Nanobody designs against a Haladaptatus DUF7344 protein

A tryptophan at the end of a helix, flanked by a glutamate and an aspartate, is the landmark of this site on a DUF7344 domain-containing protein from Haladaptatus. The binder is a 117-residue nanobody. All structures and effects described here are computed, and none rests on a binding measurement.

Target sequence: MARDTEDTLYDILLDPSLDDDVYRALASRRRRYAVYALMEWDRVSMDELADVLTGWLYASEYRMATPDDRNRLITELRHEHVHMLRKAGLAGYDSSGDGLVLPELAYPVARLLRWARRNEYPN

Starting nanobody: QVQLQESGGGLVQPGGSLRLSCAASGFTFSDYSMRWYRQAPGEEREFVAFINRNGFDTNYADSVKGRFTISRDNGKNTLYLQMNSLKPEDTAVYFCVAQFSPSDESWGQGTQVTVSS

Here is the predicted structure of the unmutated complex.
């Protein structure tokens, strides 16, 4: 069995600047996928984010998200996920207050997210 | 209004180097991540490299890692791709891409890179 090197992950996870708010925010697949979308496009409207995330979340099931799935996701994003992402410094509101932007990420946080995305993003 | 103009392509021998430039206008360049794509004859477009808006986060296709370097100068609204150790399989039209959202992107016209003896 081919063995991947894990030195990069070890170095990332030992960085003392990764705090509990970051780990708490990233404990949800939906929040991780939201951050991955922001890393890809820097900013997204809430509608765009819902479209991307429903597509990614349902890809393994070979089905399209329903309007109800999308509306439920928007509600969760607005009332729970965005709040937790903002507290962790992983998302901000755009000037309209209706969309999200990727804030400046501390280097260790950016390293963790790049590693996580490469190994998880979206199947 | 958005304009992306690539330059620096050409014919080069295997093992050679080229530096591509992309002049950007019509949007706030420093607000957005930028990408290079390429398309070989008869193939679909292929991701080459990514750079975030401040230049600190970069990512590369496996086929170019260690050989290509993406960079940007936000003061000059210019994106760069340094291509070293070029191989015949790098032959393609190279495109500068600004992706403003998942559904909104602009592409340059492309610059031809040909790697041949």
């Amino acid at each position: 069995m081919a063995r991947d090197t894990e030195d990069t992950l070890y170095d990332i996870l030992l960085d003392p600047s990764l705090d509990d708010d970051v780990y708490r925010a990233l404990a949800s697949r939906r929040r991780r996928y939201a951050v991955y979308a922001l890393m890809e496009w820097d900013r997204v409207s809430m509608d765009e984010l819902a479209d991307v995330l429903t597509g990614w979340l349902y890809a393994s099931e070979y089905r399209m998200a329903t309007p109800d799935d999308r509306n439920r996701l928007i509600t969760e994003l607005r009332h729970e996920h965005v709040h937790m992402l903002r507290k962790a410094g992983l998302a901000g509101y755009d000037s309209s207050g209706d969309g999200l932007v990727l804030p400046e990420l501390a280097y260790p946080v950016a390293r963790l997210l790049r590693w996580a995305r490469r190994n998880e993003y979206p199947n | 209004q958005v304009q992306l103009q690539e330059s620096g392509g050409g014919l080069v021998q295997p093992g050679g180097s080229l530096r591509l430039s992309c002049a950007a206008s019509g949007f706030t360049f420093s607000d957005y991540s930028m990408r290079w794509y390429r398309q070989a004859p008869g193939e679909e477009r292929e991701f080459v490299a990514f750079i975030n808006r401040n230049g600190f986060d970069t990512n590369y296709a496996d086929s170019v890692k260690g050989r290509f370097t993406i960079s940007r100068d936000n003061g000059k609204n210019t994106l760069y791709l340094q291509m070293n150790s070029l191989k015949p399989e790098d032959t393609a039209v190279y495109f500068c891409v600004a992706q403003f959202s998942p559904s909104d992107e602009s592409w340059g016209q492309g610059t031809q890179v040909t790697v041949s003896s």

Residues are numbered sequentially along each chain, without an antibody numbering scheme. Each design is compared with its parent, the best design so far. The first parent is the starting nanobody, which has no reliable modelled position on the target, so its contacts are unknown.

Design 1. What happens with tyrosine in place of Arg53, exchanging a positive charge in the nanobody's CDR2 for an aromatic ring? Prediction: The replacement destabilizes the modelled complex. The nanobody's position remains uncertain, so no contact can explain the loss.

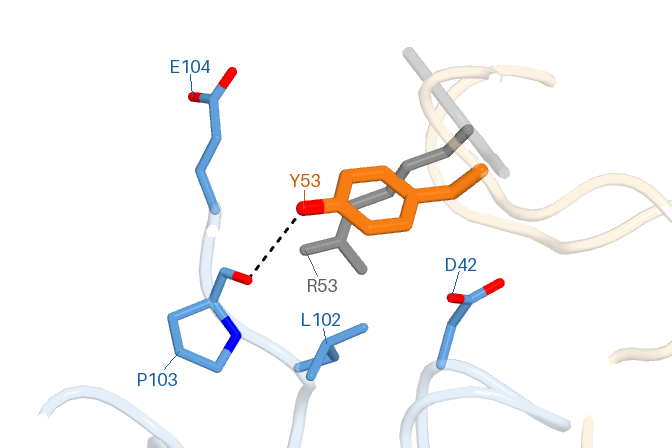
Tyrosine in place of Arg53 near target Asp42 and Leu102, with the old side chain gray, the new one orange and target residues blue. In every panel, a dashed line is a polar contact in that particular model; the text follows the consensus of the predictions, so the two can differ.

Design 2. How does CDR3 respond to tryptophan in place of Gln99 and valine in place of both Phe100 and Pro102? Prediction: Affinity is computed to be lower. No dependable binding geometry emerges, and the effects of these hydrophobic replacements cannot be separated.

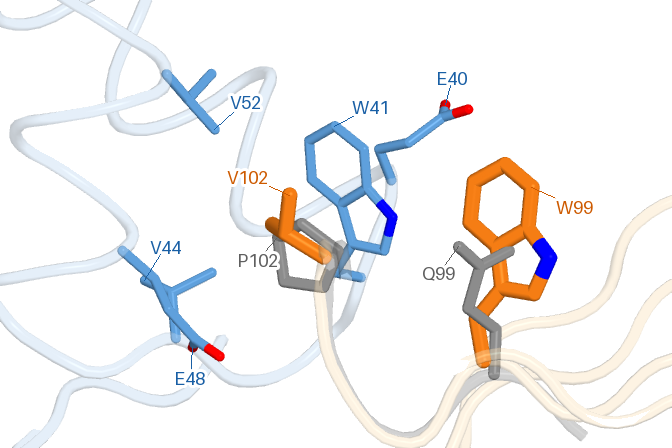
Tryptophan in place of Gln99 and valine in place of Pro102, with target Trp41, Glu48 and Val52.

Design 3. What follows from a change in each loop: serine in place of Asp31 in CDR1, valine in place of Thr58 in CDR2 and tryptophan in place of Phe100 in CDR3? Prediction: Modelled affinity is about the same, and the parent stays. Ser31 grazes target Asp42, Val58 grazes Arg114, and Trp100 brushes Asp42 and Arg43. Such glancing contacts probably add little.

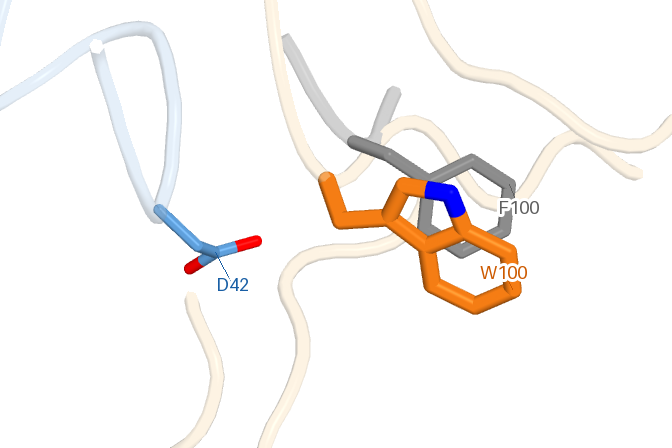
Tryptophan in place of Phe100, with target Asp42.

Design 4. What is the effect of glycine in place of Ser33 in CDR1, together with lysine in place of Arg53 and aspartate in place of Asn54 in CDR2? Prediction: The combination is predicted to destabilize the complex. The model cannot place this nanobody with confidence, and no single replacement can be blamed.

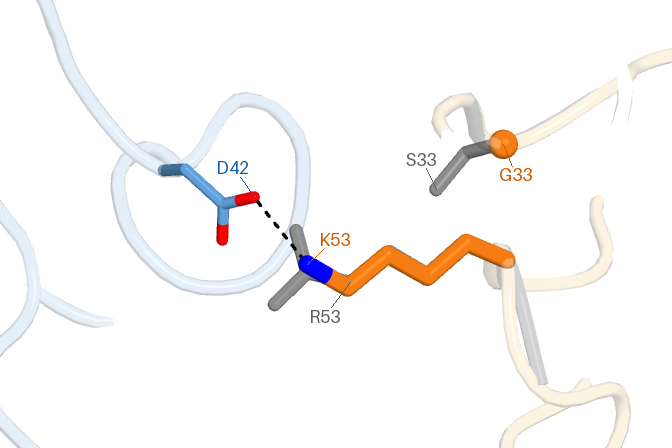
Lysine in place of Arg53 and glycine in place of Ser33 near target Asp42, with the old binder laid onto the new pose.

Design 5. What about glutamine in place of Ser33 alone, a longer side chain that is still polar and neutral? Prediction: Predicted affinity is lower. With the pose still unsettled, the cause is unclear.

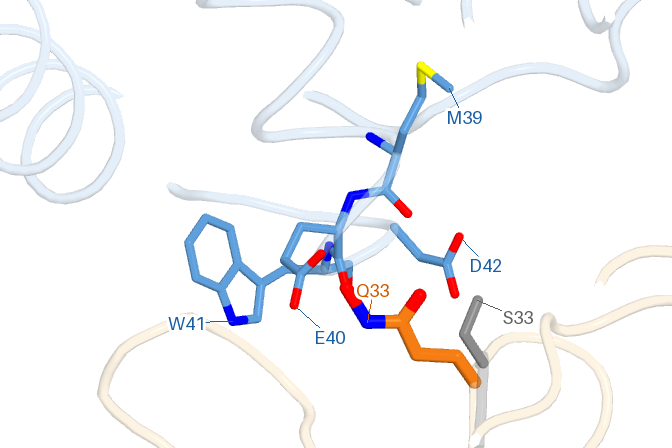
Glutamine in place of Ser33, with target Glu40, Trp41 and Asp42.

Design 6. How does the nanobody fare with proline in place of Arg35, at the end of CDR1? Prediction: The computed complex is less stable and has no trustworthy pose. Proline removes both a charge and a backbone hydrogen-bond donor, and either loss could matter.

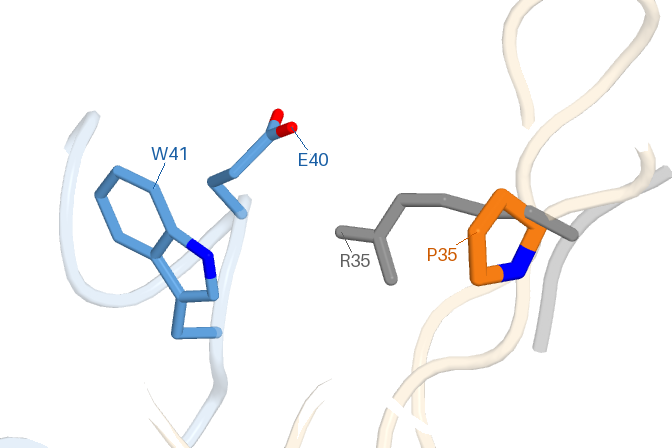
Proline in place of Arg35, with target Glu40 and Trp41.

Design 7. What does arginine in place of Ser33 do, adding length and positive charge to CDR1? Prediction: It lowers predicted affinity, again without a well-defined interface. As with glutamine, a long, flexible side chain may be a poor fit here.

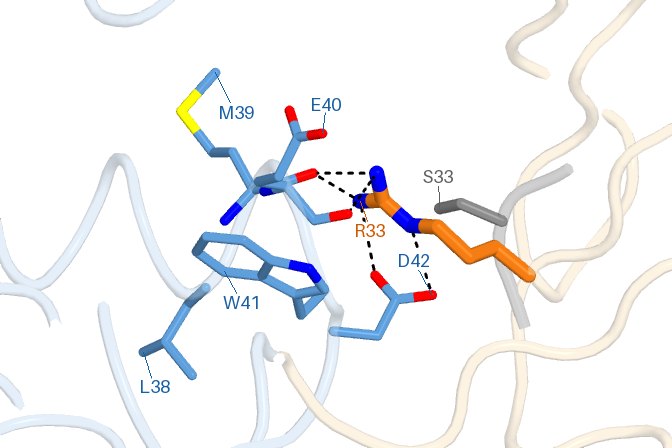
Arginine in place of Ser33, with target Met39, Glu40 and Asp42.

Design 8. What comes of remodelling CDR2 with tryptophan in place of Phe56, asparagine in place of Asp57 and arginine in place of Asn59? Prediction: Together they are predicted to stabilize the complex, and this design becomes the parent. The nanobody now has a defined position. Trp56 lies against target Leu102, Leu105 and Ala110, while Asn57 just reaches Met39 and Arg114. Arg59 forms a salt bridge with target Glu40, though it also sits near the like charge of Arg117. A larger ring on a hydrophobic patch and a more positive loop beside an acidic residue are both plausible benefits, but the credit belongs to the set.

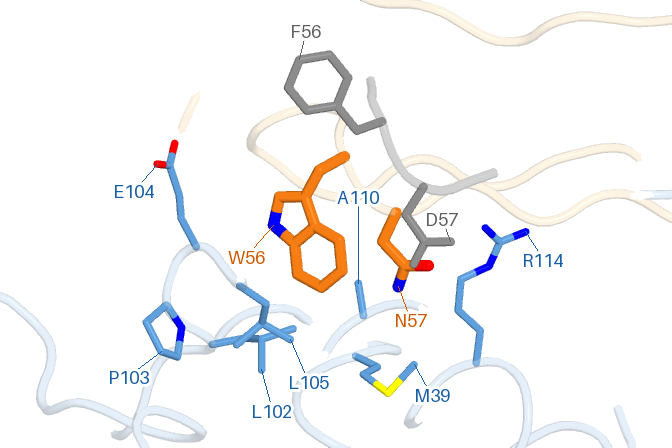
Tryptophan in place of Phe56 and asparagine in place of Asp57, with target Met39, Leu102, Leu105, Ala110 and Arg114.

Design 9. In the new parent, Ser33 hydrogen-bonds to the backbone of target Glu40, and its own backbone bonds to Asp42. What happens with isoleucine in its place? Prediction: Computed affinity is essentially unchanged, so the serine is kept. Ile33 rests against target Trp41 and Asp42. Elsewhere, Arg53 gains a salt bridge with Asp42, Phe100 meets Arg43 and Ser103 bonds to Glu48, while Tyr32 leaves Arg43. The new contacts seem to offset the lost ones, so this position tolerates at least one compact nonpolar side chain.

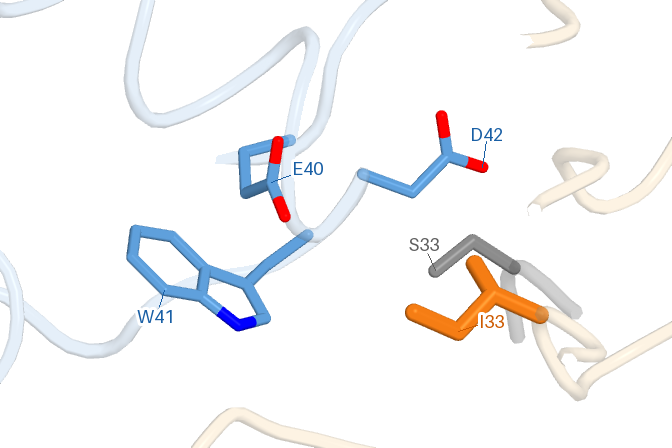
Isoleucine in place of Ser33, with target Glu40, Trp41 and Asp42.

Design 10. Tyr32 in CDR1 lies against target Arg43. What is the effect of glutamine in its place? Prediction: Predicted affinity is lower, and the pose becomes uncertain. An aromatic ring offers arginine a flat surface that glutamine cannot match, although the tyrosine may also support the loop's shape.

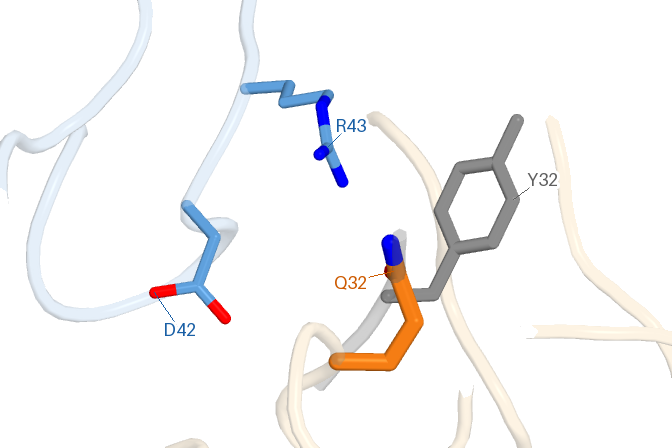
Glutamine in place of Tyr32, with target Asp42 and Arg43.

Design 11. The nanobody's Asp31 forms a salt bridge with the same target Arg43. How does tyrosine in its place compare? Prediction: It is predicted to destabilize the complex greatly, leaving no reliable pose. Lost charge and added bulk could both contribute. Serine here, among other replacements in design 3, came with no net loss, which tentatively points to bulk.

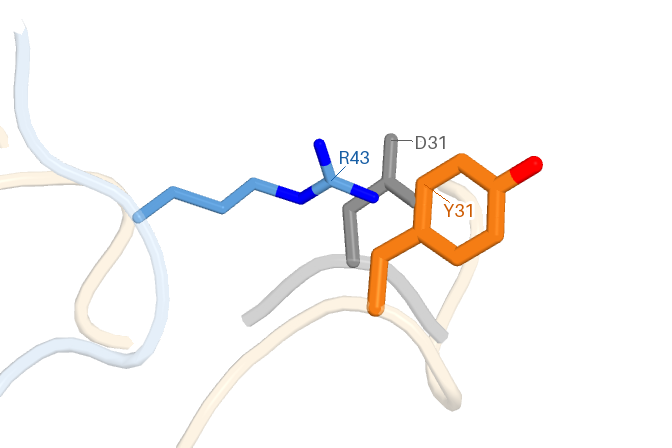
Tyrosine in place of Asp31, with target Arg43.

Design 12. The nanobody's Ser33 and Arg35 both bond to the backbone of target Glu40, Ser33 also bonds to Asp42, and Arg35 and Arg59 form salt bridges with Glu40. What follows from proline in place of Ser33, isoleucine in place of Arg35 and glycine in place of Arg59? Prediction: Predicted affinity is far lower, and the model no longer settles on an interface. None of the new side chains can donate a hydrogen bond or pair with a carboxylate. Stripping Glu40 of its partners is a likely cause, though proline may also distort CDR1.

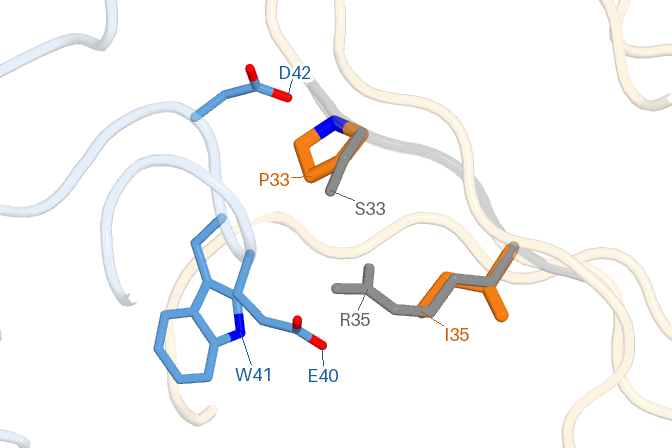
Proline in place of Ser33 and isoleucine in place of Arg35, laid onto the earlier design's pose, with target Glu40, Trp41 and Asp42.

Design 13. Phe100 in CDR3 makes no consistent contact with the target. What does tyrosine in its place, a difference of one hydroxyl group, do? Prediction: Predicted affinity is higher, making this the new parent. Tyr100 settles against target Arg43 as Tyr32 leaves it. Asn52 now touches target Asp42, and Arg53 forms a salt bridge with Asp42 while approaching the like charge of Arg43. The Ser33 backbone bond to Asp42 and the Arg35 salt bridge with Glu40 are lost. Tyrosine's more polar ring may suit the charged surroundings, but with so much rearranged, the gain cannot be tied to one contact.

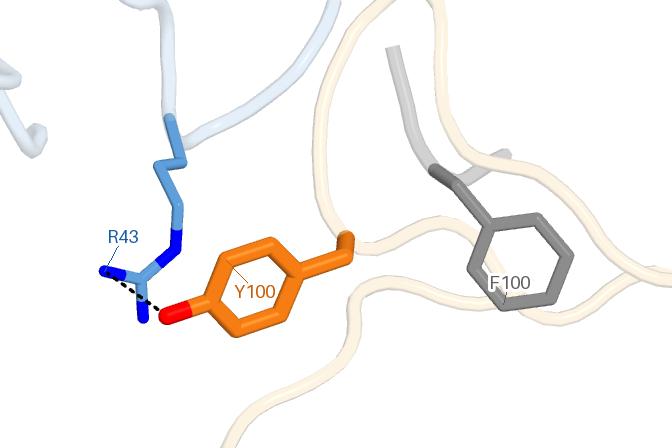
Tyrosine in place of Phe100, with target Arg43.

Design 14. Pro102 in CDR3 touches target Trp41, Val44 and Glu48. What happens with tyrosine in its place? Prediction: The replacement is predicted to stabilize the complex greatly and is carried forward. Tyr102 fits against target Trp41, Glu48 and Val52, and its backbone hydrogen-bonds to the backbone of Arg43. The ring reaches farther than proline, and the backbone gains an amide hydrogen that proline lacks; both probably help. Ser33 bonds to target Asp42, Arg35 recovers its salt bridge with Glu40, and Trp56 shifts from Leu102 toward Ala110. Asn52 and the backbone of Arg53 lose their contacts with Asp42.

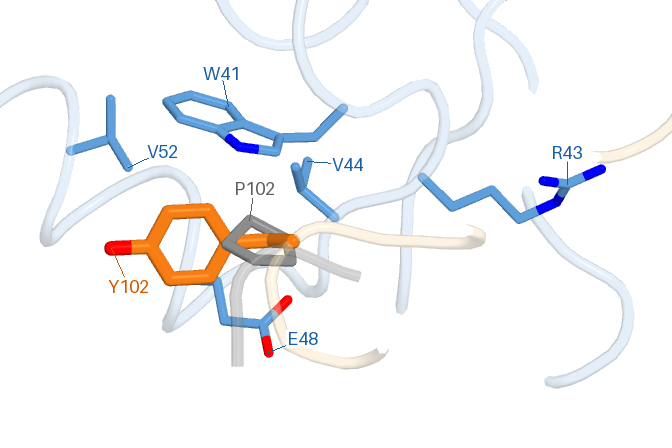
Tyrosine in place of Pro102, with target Trp41, Arg43, Val44, Glu48 and Val52.

Design 15. Asn54 in CDR2 has no lasting contact with the target. What is the effect of serine in its place? Prediction: Modelled affinity holds about level, and the parent is retained. Ser54 only skims target Glu104, suggesting a peripheral position where either small polar residue will do.

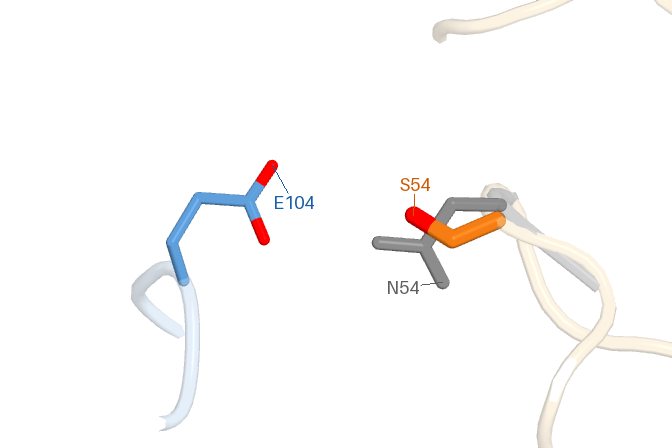
Serine in place of Asn54, with target Glu104.

Design 16. Arg53 lies against target Asp42 and forms a salt bridge with it, bonds to the backbone of Leu102, and sits close to Arg43. How does the design fare with aspartate in its place? Prediction: Predicted affinity is much lower, and the defined pose is lost. Aspartate would put a negative charge near Asp42, apparently outweighing any attraction to Arg43. Tyrosine here also fared worse, as did the combination containing lysine, so arginine's reach and hydrogen bonding may matter along with its charge.

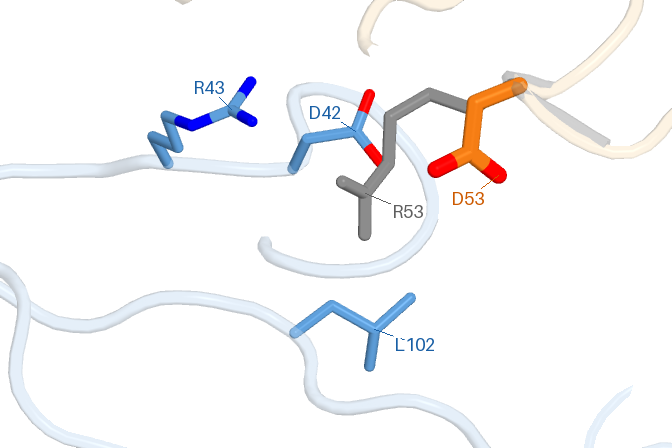
Aspartate in place of Arg53, laid onto the earlier design's pose, with target Asp42, Arg43 and Leu102.

Design 17. Tyr102 contacts target Trp41, Glu48 and Val52 and pairs with the backbone of Arg43. What about tryptophan in its place? Prediction: A large destabilization of the complex is predicted. Trp102 keeps those side-chain contacts and adds target Asp51, but the backbone bond to Arg43 disappears. So do the Ser33 bond to Asp42, the Arg35 salt bridge with Glu40 and the Trp56 contact with Ala110. Asn52, Arg53 and Trp56 pick up contacts with target Asp42, Val101 and Leu102, respectively. The larger ring seems to nudge the nanobody out of register, trading polar bonds for less useful packing.

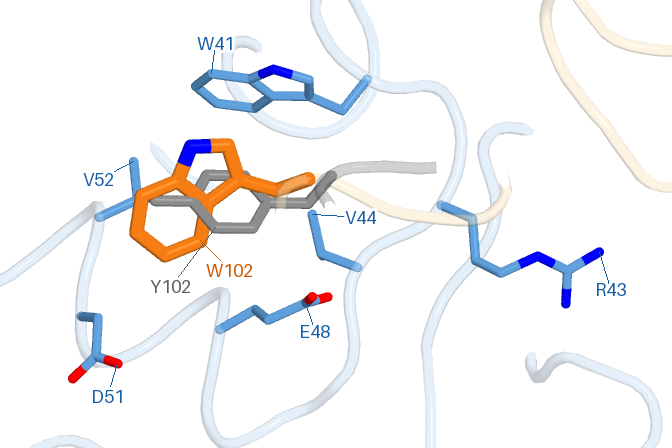
Tryptophan in place of Tyr102, with target Trp41, Arg43, Glu48, Asp51 and Val52.

Design 18. In the current parent, Asp31 hydrogen-bonds to target Arg43 through its backbone. What follows from asparagine in its place? Prediction: Computed affinity is about the same, and the aspartate stays. Asn31 keeps the backbone bond, while Trp56 loses contact with target Arg114. Charge at position 31 appears dispensable in this parent, consistent with size being the trouble with tyrosine.

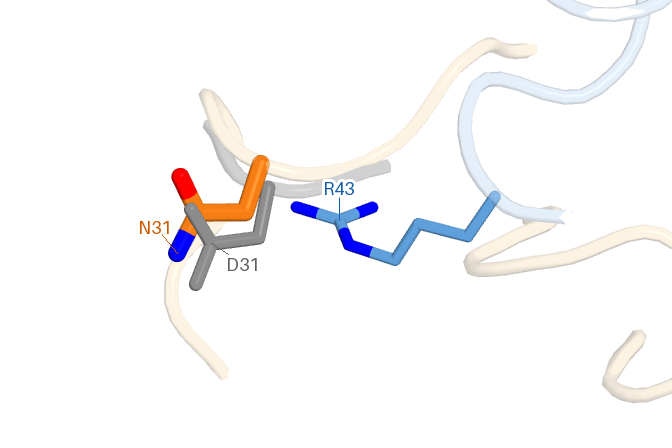
Asparagine in place of Asp31, with target Arg43.

The best design overall is design 14, which differs from the start by Trp56, Asn57, Arg59, Tyr100 and Tyr102. Its predicted affinity is far higher than the starting nanobody's, although the modelled interface carries only moderate confidence.

Final nanobody: QVQLQESGGGLVQPGGSLRLSCAASGFTFSDYSMRWYRQAPGEEREFVAFINRNGWNTRYADSVKGRFTISRDNGKNTLYLQMNSLKPEDTAVYFCVAQYSYSDESWGQGTQVTVSS

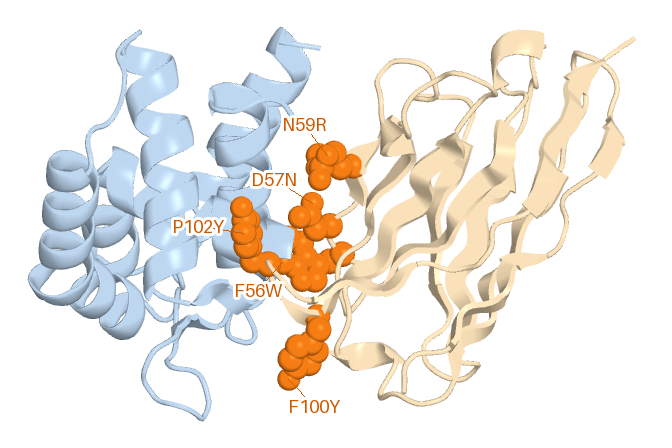
The whole final complex, with the target pale blue, the binder pale orange and side chains that differ from the start as orange spheres.

The predictions favor a binder that surrounds the target's stretch from Glu40 to Arg43. On the acidic side, that means arginines at nanobody positions 35 and 59 for Glu40, and arginine at 53 for Asp42, with a compact residue such as serine at 33. Target Arg43 is best met by tyrosine at 100, supported by Ser101 and by backbone hydrogen bonds from positions 31, 100 and 102.

Aromatic rings supply much of the packing. Tyrosine at 102 fits against target Trp41, Glu48 and Val52, with the nanobody's Gln99 also touching Trp41 and Ser103 bonding to Glu48. Tryptophan at 56, tested only alongside Asn57 and Arg59, covers target Leu105, Ala110 and Arg114.

The predictions argue against a negative charge at 53, removing the partners of Glu40, long side chains at 33, glutamine at 32, a bulky ring at 31 and anything as large as tryptophan at 102.